The target is serine acetyltransferase.

Target sequence: MDIPTSTRIDGNPIVHHPVGLVISDNAHIENNVQLRQNTTIGVRRSGGPAPRLREGADIGANVVILGGVTVGERATIGAGSVVLIDIPPGAIAVGNPARIVRKDQ

Starting nanobody, numbered sequentially rather than by an antibody scheme: QVQLVESGGGLVQPGGRLRLSCAASGFTSRILLMQWYRQSPGTERELVAAIDDDGDYIDYGDSVKGRFTISRDNAKTTVYLEMNSLKPEDTATYYCSAITLYGQYWGRGTQVTVSS

Predicted complex (target, then binder):
């Protein structure tokens, strides 16, 4: 698990199986965000904006989240997804590139 | 153990129809999306159809829209692919896939051959 000291983590993220977890120093991880193995949360380009994961977002294994996107409160990201767009609160997104398959749960 | 089992493949003439089934078992976490993919020798797998756990989200690959229909049973443990107006270009191995929070899982595939 590689999380720079400058990464903003609000409270207690829940890390399931932290192998291969890489988070950019500019990312903002809110409280109760769930993270799983082999997941990258980072910038698309050096010096670019980093993701914000809102409270309770539930991130599957082998996920890539890149750029200045927001993953909304309690949104679910299916395993293996590449997230390059904002994900609304409560939505479910899957795929590479990720698509919203359910807008509210 | 997680298992996806496809059935219903076979040999059919152009213009014919087949119905594929995929039975999911052994999953201990929510299946977020069930999908059908296909692959011909020398090609990459292509998405054929997808359906979410409620049946509210449905998507199709461009080459099969209007000819194929994905559906699921009331127990949501089996998904189907109704294939109508089959063409030689539809010849492929068809794979069932499931996405959870923990991984993407694949069946072993079922062969569909469309030939005169």
């Amino acid at each position: 698990m590689d999380i720079p000291t400058s990464t903003r983590i609000d409270g207690n993220p829940i890390v399931h199986h932290p192998v291969g977890l890489v988070i950019s120093d500019n990312a903002h991880i809110e409280n109760n965000v769930q993270l799983r193995q082999n997941t990258t949360i980072g910038v698309r380009r050096s010096g670019g904006p980093a993701p914000r994961l809102r409270e309770g977002a539930d991130i599957g294994a082998n996920v890539v989240i890149l750029g200045g996107v927001t993953v909304g409160e309690r949104a679910t990201i299916g395993a293996g997804s590449v997230v390059l767009i904002d994900i609304p609160p409560g939505a479910i997104a899957v795929g590479n590139p990720a698509r919203i398959v359910r807008k509210d749960q | 153990q997680v298992q996806l089992v496809e059935s219903g493949g076979g040999l059919v003439q152009p213009g014919g129809r087949l119905r594929l089934s995929c039975a999911a078992s052994g999953f201990t976490s929510r299946i977020l999306l069930m999908q059908w993919y296909r692959q011909s020798p020398g090609t990459e797998r292509e998405l054929v159809a997808a359906i979410d756990d409620d049946g509210d989200y449905i998507d199709y690959g461009d080459s099969v829209k209007g000819r194929f229909t994905i559906s699921r049973d009331n127990a949501k443990t089996t998904v189907y692919l109704e294939m109508n107006s089959l063409k030689p270009e539809d010849t492929a191995t068809y794979y069932c896939s499931a996405i959870t929070l923990y991984g993407q899982y694949w069946g072993r595939g079922t062969q569909v051959t469309v030939s005169s």

All structures and binding outcomes here are computer predictions, not measurements.

## Candidate 1: Leu32

Problem: What does Leu32→Arg, in the binder's CDR1 loop, do to binding?

Solution: Predicted affinity is far lower than for the starting design, our first incumbent. Leucine rests against the target's Thr76 and Ile92, whereas arginine yields no reliable model of the complex. A long, charged side chain probably suits this largely nonpolar patch poorly.

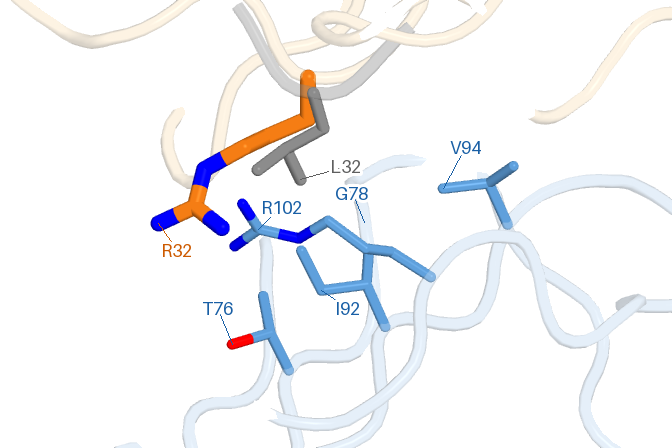
Leu32→Arg near the target's Thr76 and Ile92, with the old side chain gray, the new one orange and target residues blue. Throughout, dashed lines are the polar contacts of just the one model drawn; the discussion ignores those that don't recur across predictions.

## Candidate 2: Leu101

Problem: How does Leu101→Ala fare in the binder's CDR3?

Solution: It is expected to be a weaker binder. Leucine packs against the target's Arg36, Asp58, Gly60 and Thr76. Alanine keeps the backbone hydrogen bond to target Ala61 but loses that packing. Although binder Asp54 gains contact with target Arg102, the lost side-chain coverage seems to matter more.

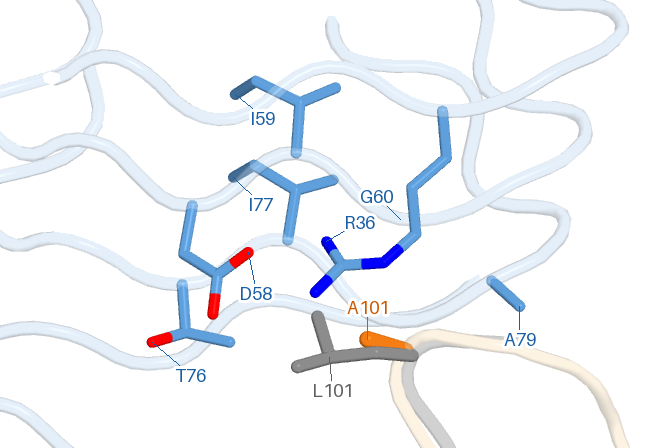
Leu101→Ala among the target's Arg36, Asp58, Gly60 and Thr76.

## Candidate 3: Leu101

Problem: What if the substitution is Leu101→Lys?

Solution: Predicted affinity is about the same, so leucine stays. Lysine retains the backbone bond to target Ala61 and the packing on Arg36. It forms a salt bridge with the target's Asp58, but brings positive charge near Arg36 and gives up packing on Gly60 and Thr76. These gains and losses plausibly cancel.

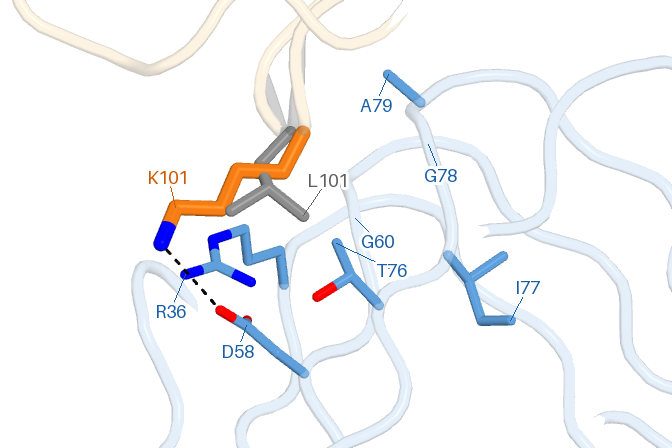
Leu101→Lys beside the target's Arg36 and Asp58.

## Candidate 4: Tyr102

Problem: Next along CDR3, what follows from Tyr102→Thr?

Solution: The substitution is predicted to boost binding, and this candidate becomes the incumbent. Tyrosine lies against the target's Arg36, while threonine only grazes Ala61 and Ala79. Elsewhere, binder Asp52 gains a salt bridge to target Arg102. Removing the ring may let the nanobody settle differently, though the local contacts alone do not explain the gain.

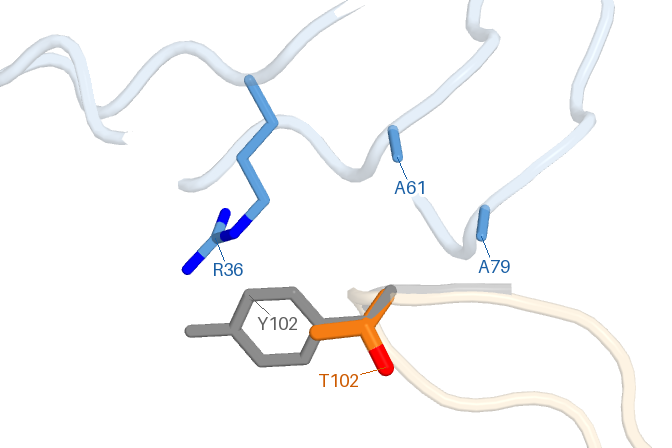
Tyr102→Thr with the target's Arg36, Ala61 and Ala79.

## Candidate 5: Gly103

Problem: Does Gly103→Asp in CDR3 make a difference?

Solution: Predicted binding is essentially unchanged, and the incumbent stands. Glycine and aspartate both merely brush the target's Ala79. The added carboxylate finds no partner, consistent with a position at the rim of the interface.

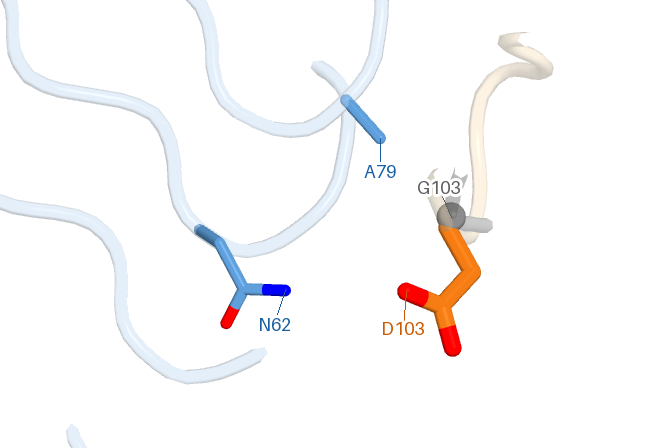
Gly103→Asp near the target's Asn62 and Ala79.

## Candidate 6: Leu33

Problem: What happens with Leu33→Phe in CDR1?

Solution: This candidate is expected to be a much weaker binder. The incumbent's leucine sits on the target's Val94, but with phenylalanine no dependable pose emerges. Both side chains are hydrophobic, so the likely difficulty is the size and rigidity of the ring.

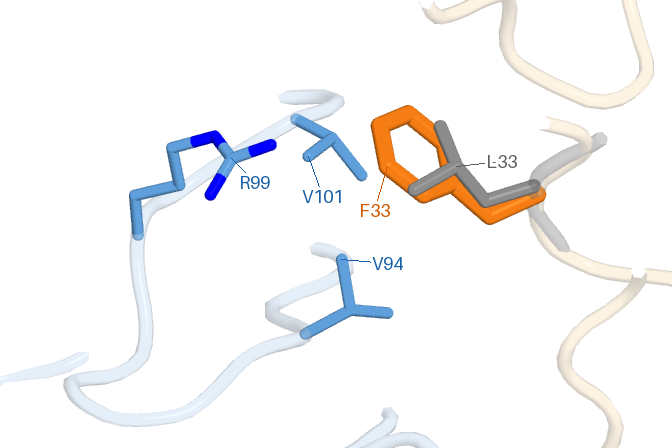
Leu33→Phe by the target's Val94 and Val101.

## Candidate 7: Gly103

Problem: How does the binder respond to Gly103→Leu?

Solution: Predicted affinity is lower. Glycine skims the target's Ala79, and leucine adds only a glancing contact with Asn62. Since aspartate is tolerated here, having a side chain is not itself the obstacle. Perhaps leucine leaves nonpolar surface exposed, but the contacts do not settle the cause.

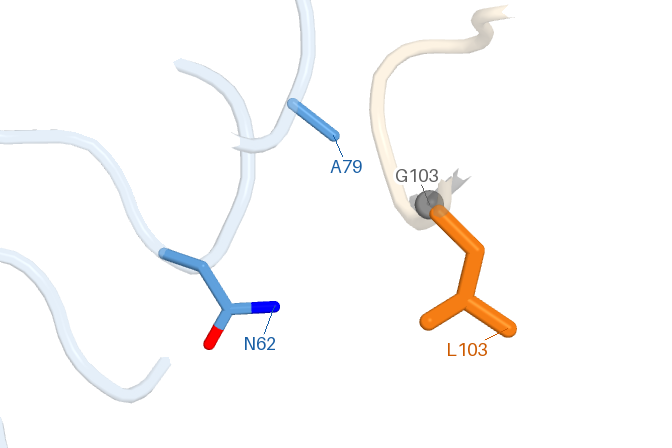
Gly103→Leu alongside the target's Asn62 and Ala79.

## Candidate 8: Asp59

Problem: Turning to the binder's CDR2, what is the effect of Asp59→Gly?

Solution: It is predicted to diminish binding. Aspartate forms a salt bridge with the target's Arg99, whereas glycine makes no lasting contact with the target. The charge pair appears to contribute.

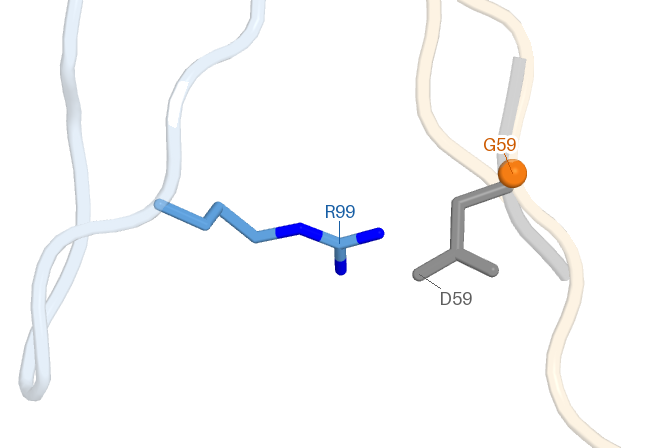
Asp59→Gly opposite the target's Arg99.

## Candidate 9: Asp59

Problem: And what of Asp59→Ile?

Solution: A weaker binder than the incumbent is expected. Isoleucine makes only faint contact with target Arg99 in place of the salt bridge, and binder Asp52 loses its bridge to target Arg102. Together with the glycine result, this suggests that position 59 needs negative charge more than bulk.

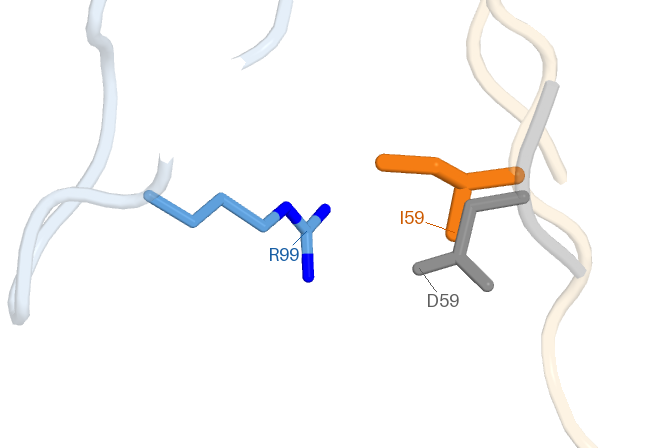
Asp59→Ile facing the target's Arg99.

## Candidate 10: Asp59

Problem: Where does Asp59→Glu leave the design?

Solution: Predicted affinity is higher, and the new incumbent carries Tyr102→Thr/Asp59→Glu. Both acids form a salt bridge with the target's Arg99. Glutamate's extra methylene may let the charges meet with less strain, although the pairing itself is the same.

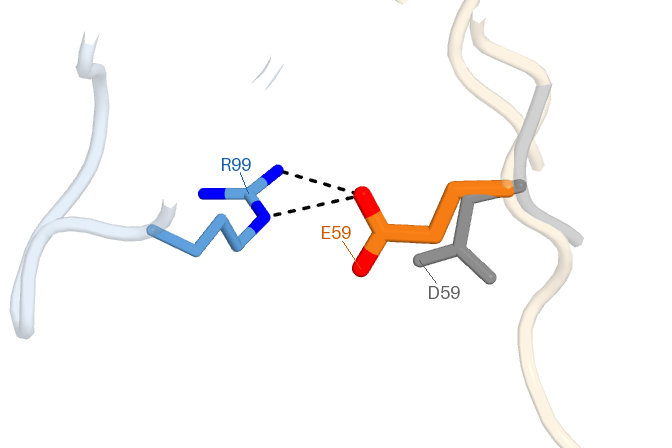
Asp59→Glu with the target's Arg99.

## Candidate 11: Gly103

Problem: With Glu59 in the binder, what does Gly103→Asp do?

Solution: Expected binding holds about level, so glycine remains. Either residue makes only marginal contact with target Ala79. Binder Leu32 picks up packing on target Val94, without an evident benefit.

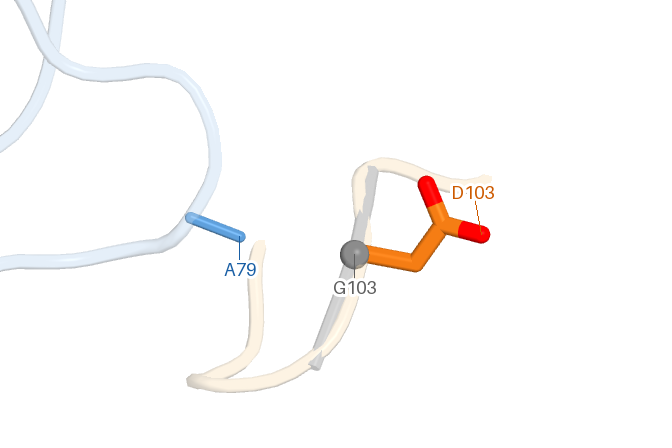
Gly103→Asp next to the target's Ala79.

## Candidate 12: Leu32

Problem: What comes of Leu32→Phe in CDR1?

Solution: The substitution is predicted to diminish binding. Phenylalanine packs on the target's Thr76 and Ile92, just as leucine does, so no lost partner accounts for the drop. A flat ring may fit this surface less closely than a branched aliphatic chain.

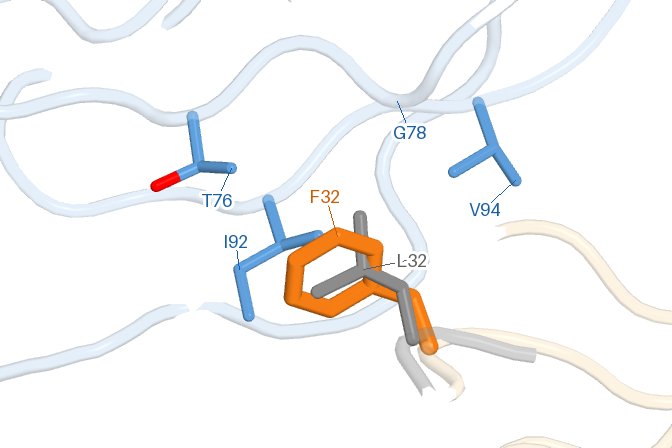
Leu32→Phe against the target's Thr76 and Ile92.

## Candidate 13: Leu32

Problem: How does Leu32→Tyr compare with the incumbent?

Solution: Its predicted affinity is lower. Tyrosine keeps leucine's contacts with target Thr76 and Ile92, and binder Asp54 gains packing on target Arg102. With two aromatics and arginine all falling short, this site seems to prefer a nonpolar side chain of moderate size.

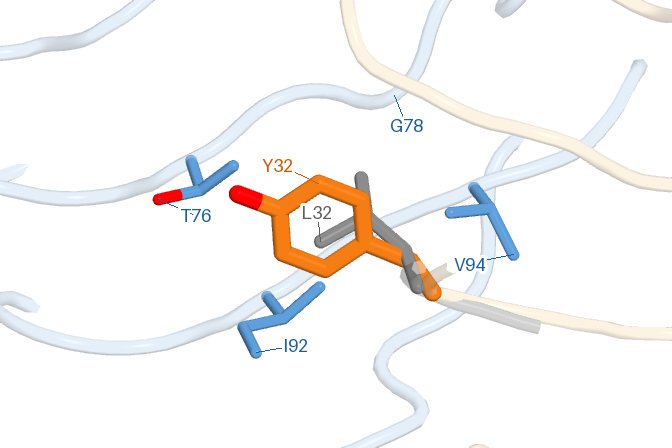
Leu32→Tyr over the target's Thr76 and Ile92.

## Candidate 14: Arg30

Problem: What does the charge reversal Arg30→Asp do in CDR1?

Solution: Little changes in predicted affinity, and arginine is kept. The binder's Arg30 lies near the like-charged Arg102 of the target. Aspartate removes that proximity but finds no stable contact of its own. Any repulsion is probably mild.

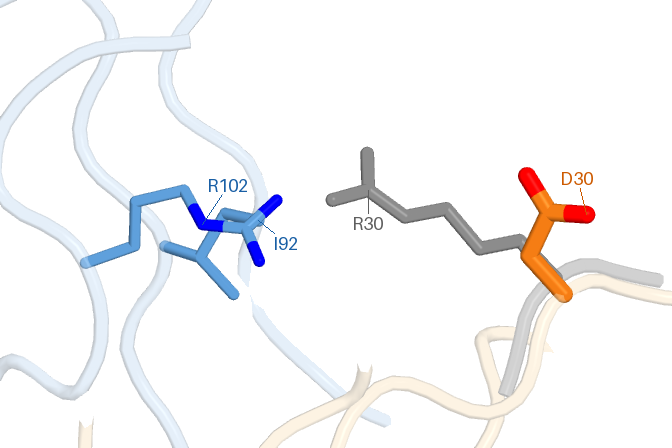
Arg30→Asp near the target's Arg102.

## Candidate 15: Leu33

Problem: What is the consequence of Leu33→Lys in CDR1?

Solution: Predicted affinity is much lower. In this incumbent, leucine packs against the target's Val101, while lysine leaves the complex without a trustworthy pose. Burying a charge against valine is likely costly. Considered alongside phenylalanine, the result suggests that both shape and hydrophobicity matter here.

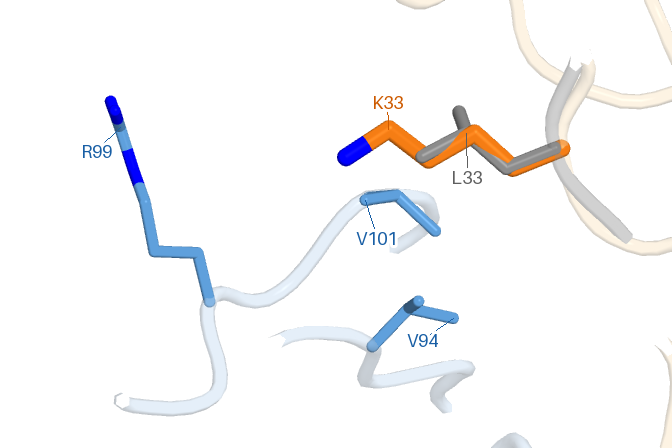
Leu33→Lys near the target's Val94 and Val101.

## Candidate 16: Asp53

Problem: Does Asp53→Thr in CDR2 alter binding?

Solution: The candidate is expected to bind about as well as the incumbent, which stays. Aspartate's salt bridge to target Arg102 disappears, and threonine makes no persistent contact. The binder's neighboring Asp54 also pairs with that arginine, which may make this bridge dispensable.

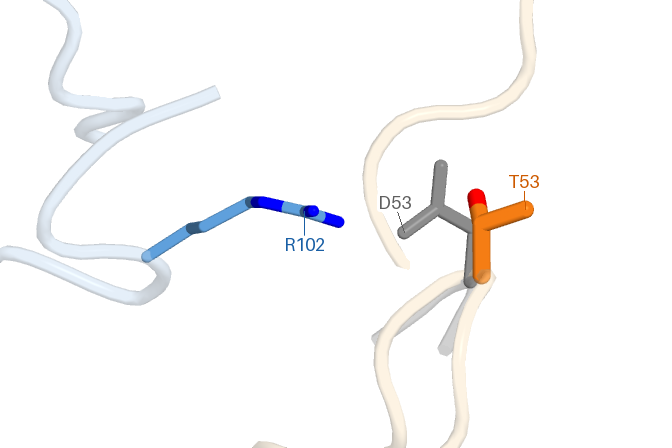
Asp53→Thr beside the target's Arg102.

## Candidate 17: Asp52

Problem: What results from Asp52→Gly in CDR2?

Solution: It is predicted to boost binding greatly, and it becomes the incumbent. By this stage Asp52 only grazes the target's Val101 and Arg102. Glycine retains a light touch on Val101, and binder Asp54 gains packing on Arg102. Removing a poorly paired charge from a run of three aspartates, or freeing the backbone, may help the loop settle. The modest contact changes do not fully explain so large a gain.

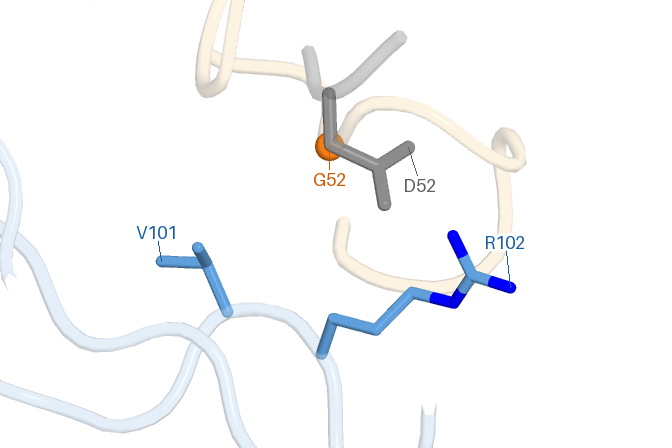
Asp52→Gly near the target's Val101 and Arg102.

## The resulting design

The best design overall carries Asp52→Gly/Asp59→Glu/Tyr102→Thr. Its predicted affinity is far higher than the starting nanobody's, and its interface is modelled with confidence.

Final sequence: QVQLVESGGGLVQPGGRLRLSCAASGFTSRILLMQWYRQSPGTERELVAAIGDDGDYIEYGDSVKGRFTISRDNAKTTVYLEMNSLKPEDTATYYCSAITLTGQYWGRGTQVTVSS

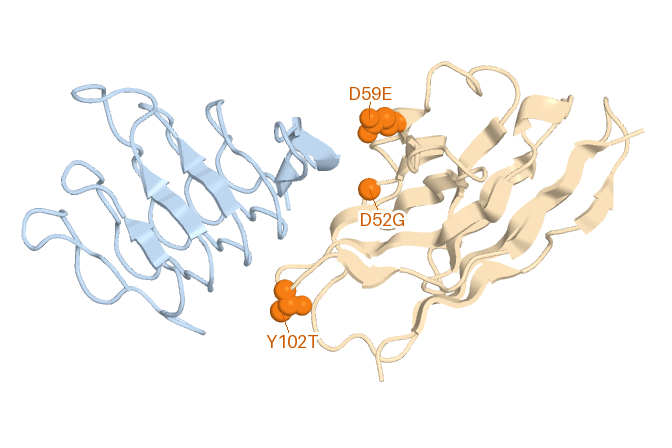
The final complex, with the target pale blue, the binder pale orange and side chains that differ from the start as orange spheres.

## What this target wants

The predictions favor aliphatic packing on the target's nonpolar patch. Binder Leu32 covers target Thr76 and Ile92, and binder Leu33 covers target Val94 and Val101. Aromatic rings and positive charges fare poorly at both positions.

In CDR3, binder Thr100 and Leu101 make backbone hydrogen bonds to target Ala79 and Ala61, respectively. Binder position 101 appears to need a substantial side chain, with leucine or lysine preferred over alanine. Binder Ile99, never varied, packs on target Gly78 and Val94.

The target's arginines offer charge pairs of unequal value. The predictions favor an acid at binder position 59, preferably glutamate, opposite target Arg99. Binder Asp53 and Asp54 both pair with target Arg102, though Asp53 is replaceable. Binder Tyr57, also never varied, hydrogen bonds to target Arg99 and packs on Ile100 and Val101. Binder Arg30 ends up hydrogen bonded to target Gln105, but tolerated charge reversal earlier.

Where the final binder makes little contact, the predictions favor glycine over aspartate at 52, threonine over tyrosine at 102, and glycine or aspartate over leucine at 103. Above all, they argue against placing a ring or a positive charge where the two CDR1 leucines sit.